# Tuning a nanobody against a J domain-containing protein

The target is a J domain-containing protein from Sphingomonadaceae, and the sequence used may be just one domain of it. The binding site spans helices and loops, combining hydrophobic side chains, exposed glycine backbone and several charged residues.

Target sequence: MIKLIFFGALLYALYYYGKRYIAVPGTMGKSEAAKLLGLSSDASSYAVIDAHRRLITKVHPDAGGSVELASRINQARDVMLRP

Starting nanobody (VHH): QVQLVESGGGLVQAGGSLRLSCAASGNTYGILIMGWYRQTPGSQRELVATIDYADSNYAGNTNYVDSVKGRFTISGDNAKNTVYLQMSSLKPEDTAVYYCNLLKPDPGGSGYYDYWGQGTQVTVSS

Predicted complex (target, then binder):
């Protein structure tokens, strides 16, 4: 009886954290991604990669940013690079 | 072009409080991080407190140097163009020039991201 309750609580915690991580990043449009990187929506792949490289070092927690901000900047790069 | 104007510095006795303000003007769209650094003569400028805007609709995450945790509080306004530093339980070691800093993408995509104010003096007497 107690073992089933413990496993149920563990599975709920795993589900809760999994759902939370899956849902944390909102869907980012190309316009928002371009704004975050300081680019036009039709920027070249080279410009996207260059802007991301220059910005990512400045938004890490060690530089005064956060994991959340760095994640959004990475997402912006990925959105801008999609075909 | 972004201009930063600091205010609120001055002379205060140890144990006292000050509130610093930094207002950004000009092209302030897309600000990612605002914060405060401090510097004494002959030393490197050190981070004091930052606030980031990881979520465009909320006040973001804060970061503090260990020596000010529990004493200083950084906050921003809803427009994300003004940041405040509430300084409490001030110590003589907190005496420095305090600089406002702002990080945003360059509108032209050139990679220039840091803007600095001219600084405001904070002096804490023993």
């Amino acid at each position: 009886m107690i073992k089933l309750i413990f496993f149920g609580a563990l599975l709920y915690a795993l589900y809760y954290y999994g759902k939370r991580y899956i849902a944390v990043p909102g869907t980012m449009g190309k316009s928002e991604a371009a704004k975050l990187l300081g680019l036009s929506s039709d920027a070249s792949s080279y410009a996207v990669i260059d802007a991301h490289r220059r910005l990512i070092t400045k938004v890490h927690p060690d530089a005064g940013g956060s994991v959340e901000l760095a994640s959004r900047i990475n997402q912006a790069r990925d959105v801008m690079l999609r075909p | 072009q972004v201009q930063l104007v600091e205010s609120g510095g001055g002379l205060v006795q140890a144990g006292g409080s000050l509130r610093l303000s930094c207002a950004a003007s000009g092209n302030t769209y897309g600000i990612l991080i605002m914060g405060w650094y401090r510097q004494t003569p002959g030393s490197q400028r050190e981070l004091v407190a930052t606030i980031d805007y990881a979520d465009s609709n909320y006040a973001g995450n804060t970061n503090y140097v260990d020596s000010v945790k529990g004493r200083f509080t950084i906050s921003g306004d809803n427009a994300k163009n003004t940041v405040y530093l509430q300084m409490s339980s001030l110590k003589p070691e907190d005496t420095a020039v305090y600089y406002c800093n702002l990080l945003k993408p360059d509108p032209g995509g050139s990679g220039y991201y840091d803007y600095w104010g001219q600084g405001t003096q904070v002096t804490v007497s023993s």

All structures and binding outcomes here are computed predictions, and none comes from an assay. Residues are numbered sequentially along each chain, without an antibody numbering scheme. Each candidate is compared with the parent sequence, meaning the best design so far.

## The hydrophobic patch

The first candidate is D55E/P105Q. Binder Asp55, in CDR2, only grazes target Arg72, while Pro105, in CDR3, rests on target Leu36, Leu37 and Gly38. The variant, modelled in complex with the target, is seemingly a weaker binder. No reliable pose emerges, so contacts cannot show which swap is responsible.

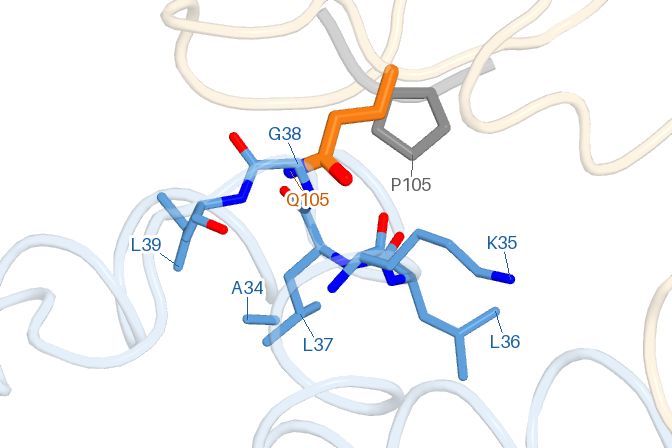
P105Q laid onto the parent's pose near target Leu36, Leu37 and Gly38, with the old side chain gray, the new one orange and target residues blue. Each close-up shows one of several predicted models, with close polar atoms joined by dashes; some don't hold up in repeat predictions, and the text doesn't count them.

L32T changes a CDR1 leucine that lies against target Leu55 and Leu69. As a result of this swap, predicted affinity falls. The binder's placement becomes uncertain, but a shorter, polar threonine probably covers those leucines less well.

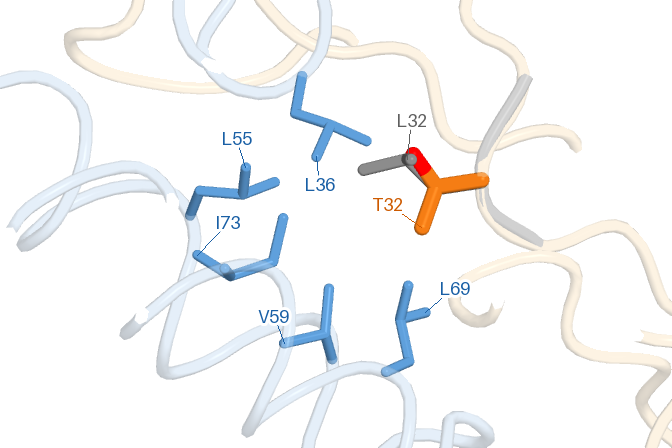
L32T laid onto the parent's pose, beside target Leu55, Val59 and Leu69.

## Around target Lys58 and Arg72

In D55N/D114Y, two binder aspartates are replaced: Asp55, at the edge of target Arg72, and CDR3's Asp114, which forms a salt bridge with target Lys58. The pair makes predicted binding stronger and joins the parent sequence.

Tyr114 lies against target Lys58 and hydrogen-bonds to its backbone, while Asn55 merely brushes target Glu68 and Arg72. Binder Tyr112 gains contacts with target Leu36 and Lys58, although binder Tyr29, Leu32 and Pro105 give up some of theirs. An aromatic ring may suit lysine's long hydrocarbon stem, but neither swap can be credited alone.

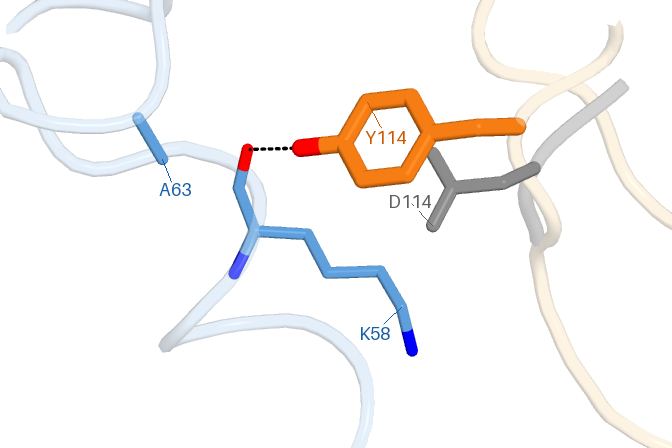
D114Y beside target Lys58 and Ala63.

Y112E replaces a CDR3 tyrosine that touches target Leu36 and Leu55, hydrogen-bonds to the Leu36 backbone and uses its own backbone to bond to target Lys58. Modelled with the target, this variant appears to be a far stronger binder, and the swap is kept.

Glu112 has no lasting target contact. Elsewhere, binder Leu32, Ile33 and Pro105 gain packing against target Leu69, Gly65 and Leu37, respectively, while Tyr114 loses its hydrogen bond. Removing the ring may let the loops settle, and a negative charge may suit this basic region, but the contacts do not clearly explain so large a gain.

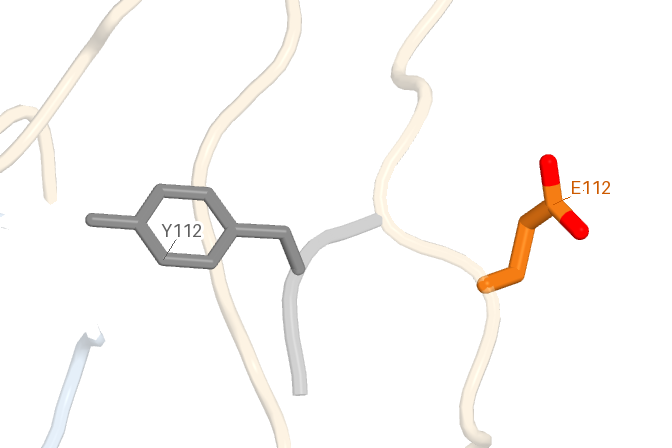
Y112E with the old binder laid onto the new pose and no target residue near enough to draw.

N55Y puts a large ring where binder Asn55 now just skims target Glu68. As a result, much predicted affinity is lost. Tyr55 finds no steady partner, binder Ile33 leaves target Gly64 and Gly65, and binder Asn63 loses a hydrogen bond to the Gly65 backbone. The bulk may disturb the fit against this glycine loop.

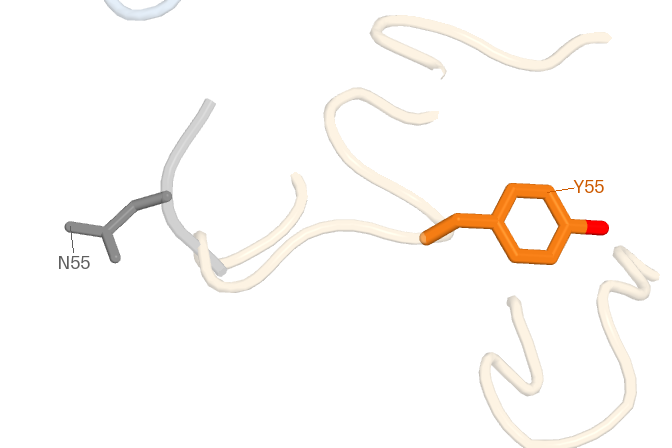
N55Y with the old binder laid onto the new pose and no target residue in drawing range.

## The CDR3 packing surface

P105G removes the binder proline lying on target Leu37, Gly38 and Leu55. The swap makes predicted binding much weaker. Gly105 hardly reaches those residues, and new contacts from binder Tyr29 to target Lys35, Gly38 and Leu39 do not compensate. Proline probably supplies both a compact nonpolar surface and loop stiffness.

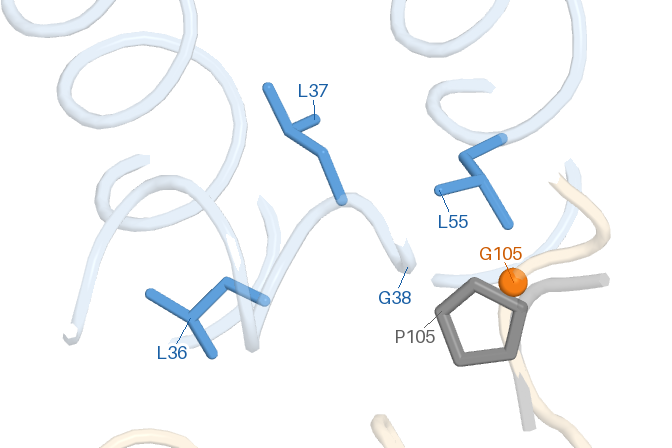
P105G beside target Leu36, Leu37, Gly38 and Leu55.

L103W enlarges the CDR3 leucine that leans on target Lys58. In the modelled complex, the variant is seemingly a far weaker binder. It has no dependable pose, though one plausible reading is that tryptophan is too large for the space.

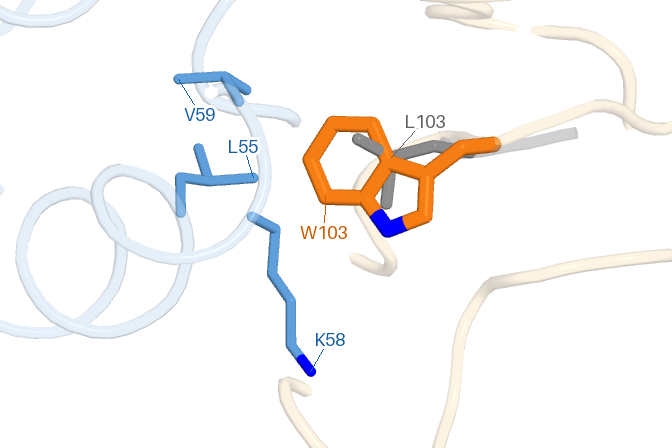
L103W beside target Leu55, Lys58 and Val59.

## The target's Ser66 loop and Leu55 helix

T50L/D52Y alters CDR2. Binder Thr50 touches target Gly64 and hydrogen-bonds to its backbone, while Asp52 bonds to target Ser66 and touches Leu69. With these swaps, computed affinity drops sharply. The pose is unresolved, but trading small hydrogen-bonding groups for bulky ones probably spoils a close fit to the target loop.

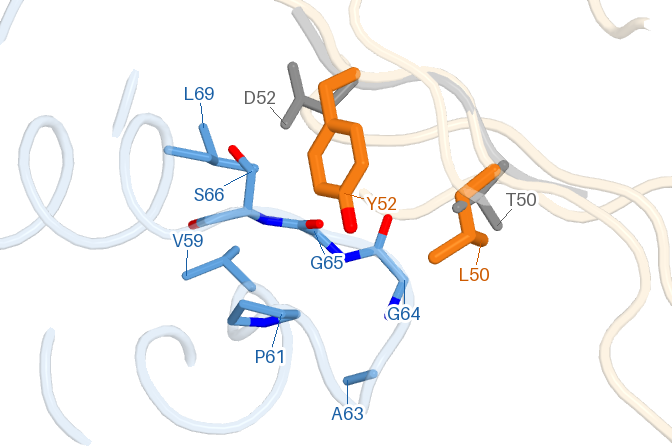
T50L/D52Y laid onto the parent's pose, near target Gly64, Ser66 and Leu69.

Y113W/Y114L changes neighbouring CDR3 tyrosines. Tyr113 lies across target Arg54, Leu55 and Lys58, and Tyr114 meets the same lysine. The pair makes expected binding far weaker. The binder adopts a different pose, with Trp113 on target Leu37, Leu55 and Lys58, and Leu114 on target Val59 and Leu69. One or both tyrosines may therefore help set its orientation.

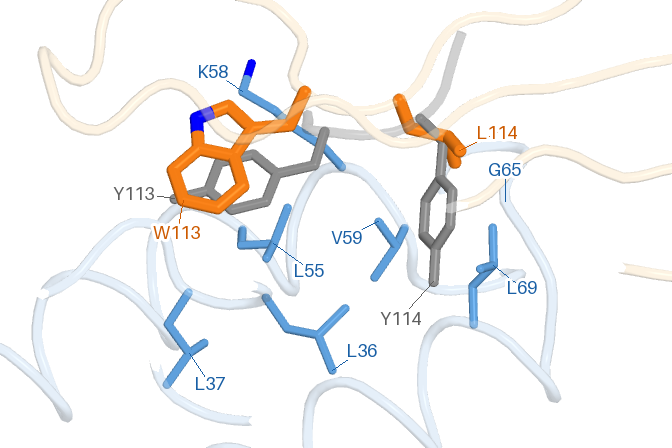
Y113W/Y114L with the old binder laid onto the new pose, near target Leu37, Leu55, Lys58 and Val59.

## The outer edge of CDR2

In S56D/Y58H, binder Ser56 starts without a stable contact, whereas binder Tyr58 touches target Lys19 and Arg20 and hydrogen-bonds to the Lys19 backbone. The modelled variant is seemingly a stronger binder, and both swaps are carried forward.

Asp56 forms a salt bridge with target Lys35, and His58 has no steady partner. Binder Glu112 now pairs with target Lys58, which Tyr113 leaves, and binder Ile33 meets target Val59. Framework Lys80 also comes near target Lys35, a possible repulsion. The new charge pairs plausibly outweigh the costs, though each swap's share is unknown.

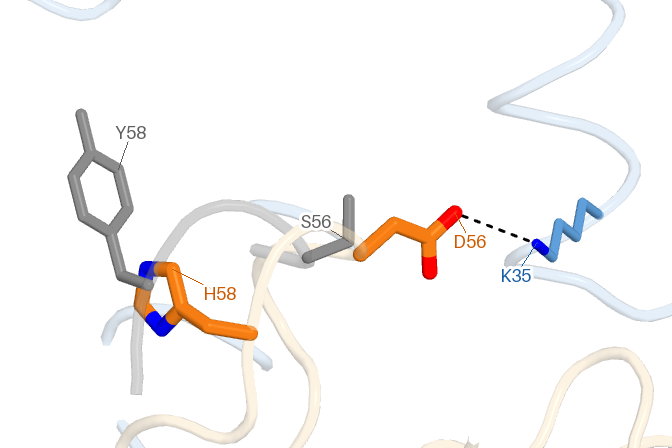
S56D/Y58H with the old binder laid onto the new pose and target Lys35 drawn.

## Contacts near target Leu55 and Leu69

D52I/Y113H replaces binder Asp52, which bonds to target Ser66 and touches Leu69, and Tyr113, which rests on target Arg54 and Leu55. As a result, predicted affinity falls steeply. No trustworthy pose is available to separate the effects, although isoleucine's side chain cannot make aspartate's hydrogen bond.

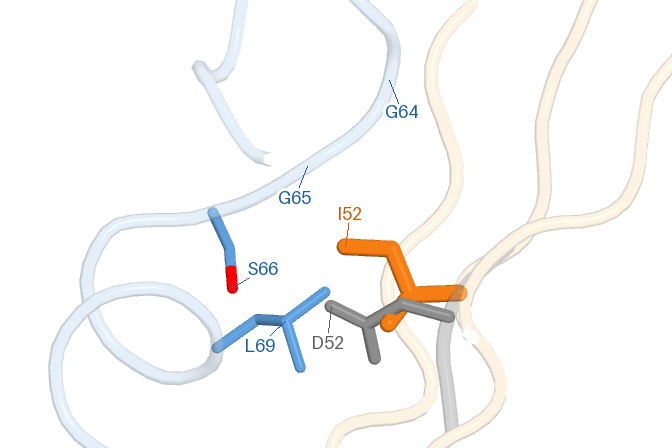
D52I beside target Gly64, Gly65, Ser66 and Leu69.

P105G/Y113Q changes binder Pro105, seated on target Leu37, Gly38 and Leu55, together with Tyr113, on target Arg54 and Leu55. It makes modelled binding much weaker.

Gly105 keeps only glancing contacts. Gln113 touches target Leu55 and hydrogen-bonds to Lys58, and binder Leu32 gains target Leu36 and Ile73. However, the Glu112 salt bridge disappears and binder Ile33 leaves target Val59. Since P105G was costly alone, it could explain much of this loss.

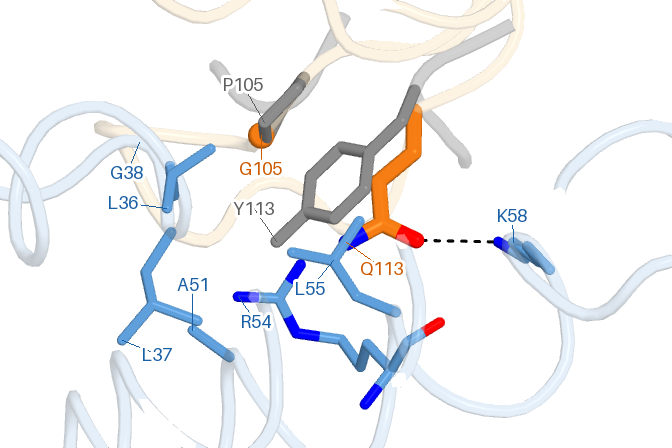
P105G/Y113Q beside target Leu37, Gly38, Arg54, Leu55 and Lys58.

Y114W widens the binder ring that sits against target Lys58. Modelled in the complex, the variant looks like a weaker binder. Trp114 only grazes target Lys58 and Ala63, and the Glu112 salt bridge is lost, even as binder Pro107 reaches target Leu39 and Tyr113 returns to Lys58. The larger ring probably fits the lysine less snugly.

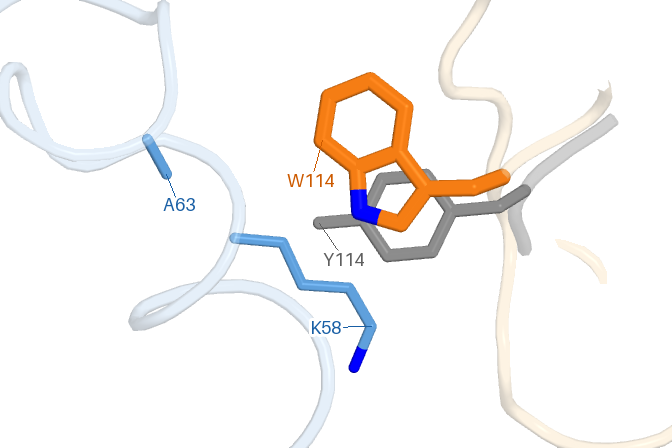
Y114W beside target Lys58 and Ala63.

I33V trims a carbon from the CDR1 isoleucine touching target Val59, Gly64 and Leu69. As a result, computed affinity declines. Val33 makes only faint contact with target Gly64, Gly65 and Leu69, and target Lys58 again exchanges its salt bridge with binder Glu112 for contact with Tyr113. Isoleucine's extra reach seems to fill this hydrophobic space.

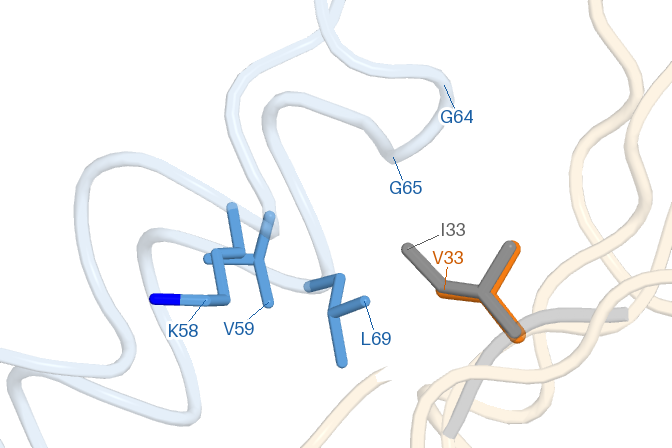
I33V beside target Val59, Gly64, Gly65 and Leu69.

E112Y/Y113F replaces binder Glu112, paired with target Lys58, and removes the hydroxyl from Tyr113, on target Arg54 and Leu55. These swaps make predicted binding far weaker. Tyr112 holds no steady contact, while Phe113 covers target Arg54, Leu55 and Lys58. The result agrees with the earlier preference for Glu112, but the missing hydroxyl may matter too.

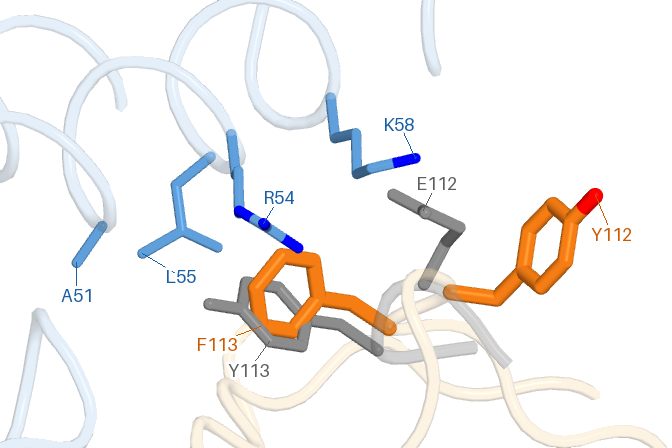
E112Y/Y113F near target Ala51, Arg54, Leu55 and Lys58.

A54L/P105W enlarges two compact binder residues. CDR2's Ala54 touches target Glu68 and Leu69, and its backbone bonds to target Arg72. Pro105 covers target Leu37, Gly38 and Leu55. The modelled variant is seemingly a much weaker binder. It finds no convincing pose, so crowding at either position is only a possible explanation.

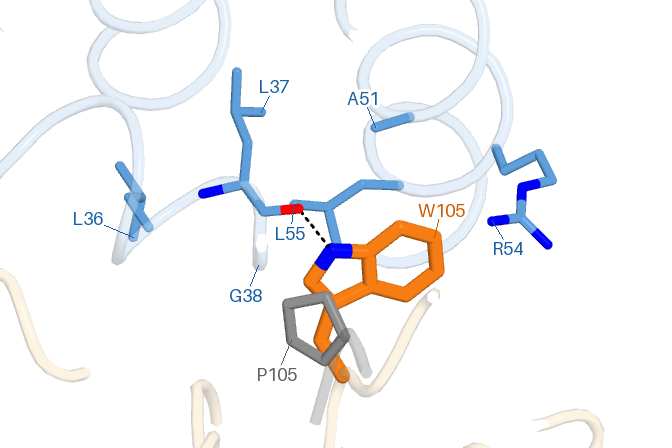
P105W beside target Leu37, Gly38, Arg54 and Leu55.

## Around target Lys58 and Lys35

Y113F/Y114F removes the hydroxyls from binder Tyr113, on target Arg54 and Leu55, and Tyr114, on target Lys58. As a result, a large amount of predicted affinity is lost. Both rings keep their partners and Phe113 adds target Lys58, but the Glu112 salt bridge goes. Neither hydroxyl had a steady hydrogen bond to the target in the parent sequence, so the contacts leave the size of the loss unexplained.

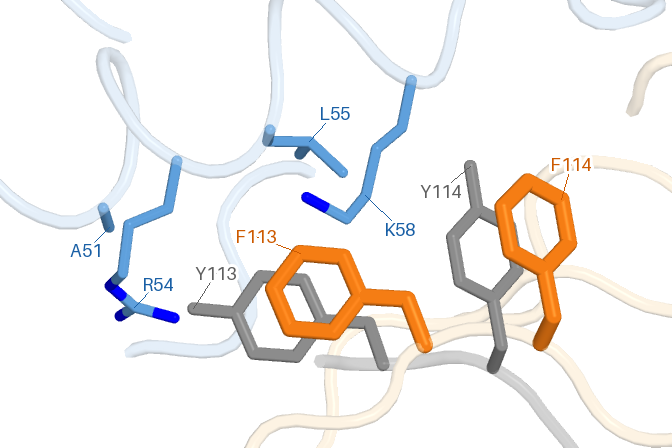
Y113F/Y114F beside target Arg54, Leu55 and Lys58.

G30T/P105V introduces branched side chains at CDR1's Gly30, which brushes target Lys35, and at Pro105, on target Leu37, Gly38 and Leu55. It makes expected binding weaker.

Thr30 bonds to the backbone of target Lys35 and touches Leu36. Val105 retains target Leu37 and Leu55, and binder Gly108 and Gly109 form backbone hydrogen bonds with target Gly38. Yet binder Ile33 leaves target Val59 and the Glu112 salt bridge breaks. Those losses, perhaps with a looser CDR3, may outweigh the added contacts.

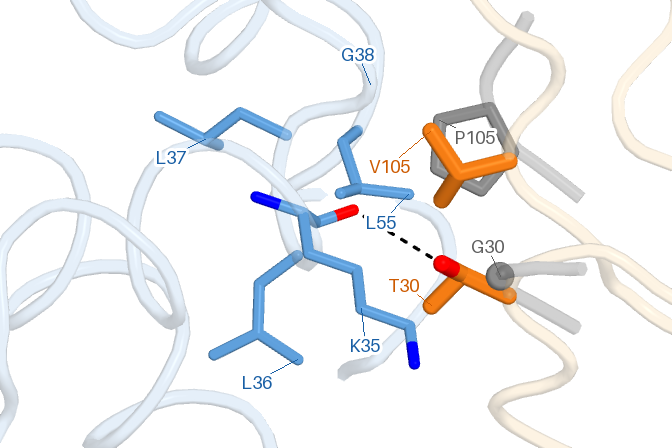
G30T/P105V beside target Lys35, Leu36, Leu37, Gly38 and Leu55.

## The whole interface

The best design carries D55N/S56D/Y58H/Y112E/D114Y. It is predicted to bind far more strongly than the starting nanobody, through a confidently modelled interface.

Final sequence: QVQLVESGGGLVQAGGSLRLSCAASGNTYGILIMGWYRQTPGSQRELVATIDYANDNHAGNTNYVDSVKGRFTISGDNAKNTVYLQMSSLKPEDTAVYYCNLLKPDPGGSGEYYYWGQGTQVTVSS

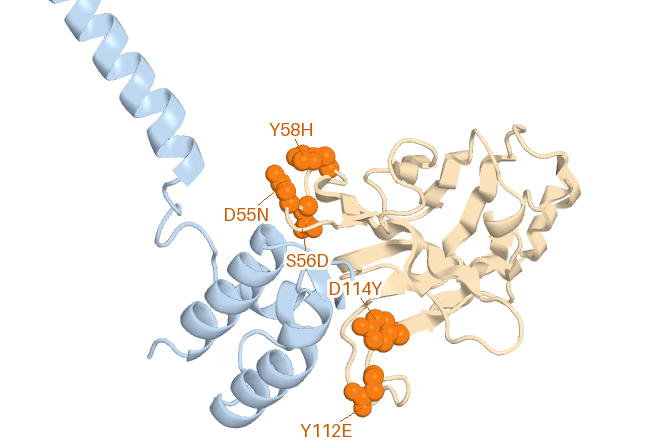
The final complex, with the target pale blue, the binder pale orange and side chains that differ from the start shown as orange spheres.

The predictions favor closely fitted nonpolar side chains at the centre: binder Leu32 and Ile33 over target Leu55, Val59 and Leu69, binder Leu103 against target Lys58, and binder Pro105 over target Leu37, Gly38 and Leu55. Shrinking positions 32, 33 or 105, or enlarging 103 to tryptophan, lowers predicted affinity.

Along the target's surface from Pro61 to Arg72, the favored design keeps small CDR2 residues, Thr50, Asp52 and Ala54, supported by hydrogen bonds from framework Asn61 and Asn63. Bulkier replacements in this part of CDR2 fare poorly, though only N55Y was tested alone.

Near the target's lysines, the predictions favor acidic binder residues, with Asp56 facing Lys35 and Glu112 facing Lys58. The evidence is firmest for Glu112, which helps even before its salt bridge appears. They also favor tyrosines at binder positions 113 and 114, lying along target Arg54, Leu55 and Lys58, although position 113 was only changed alongside other swaps. The changes to avoid, on these predictions, are those that disturb the central packing or the Glu112 salt bridge, even when they add contacts elsewhere.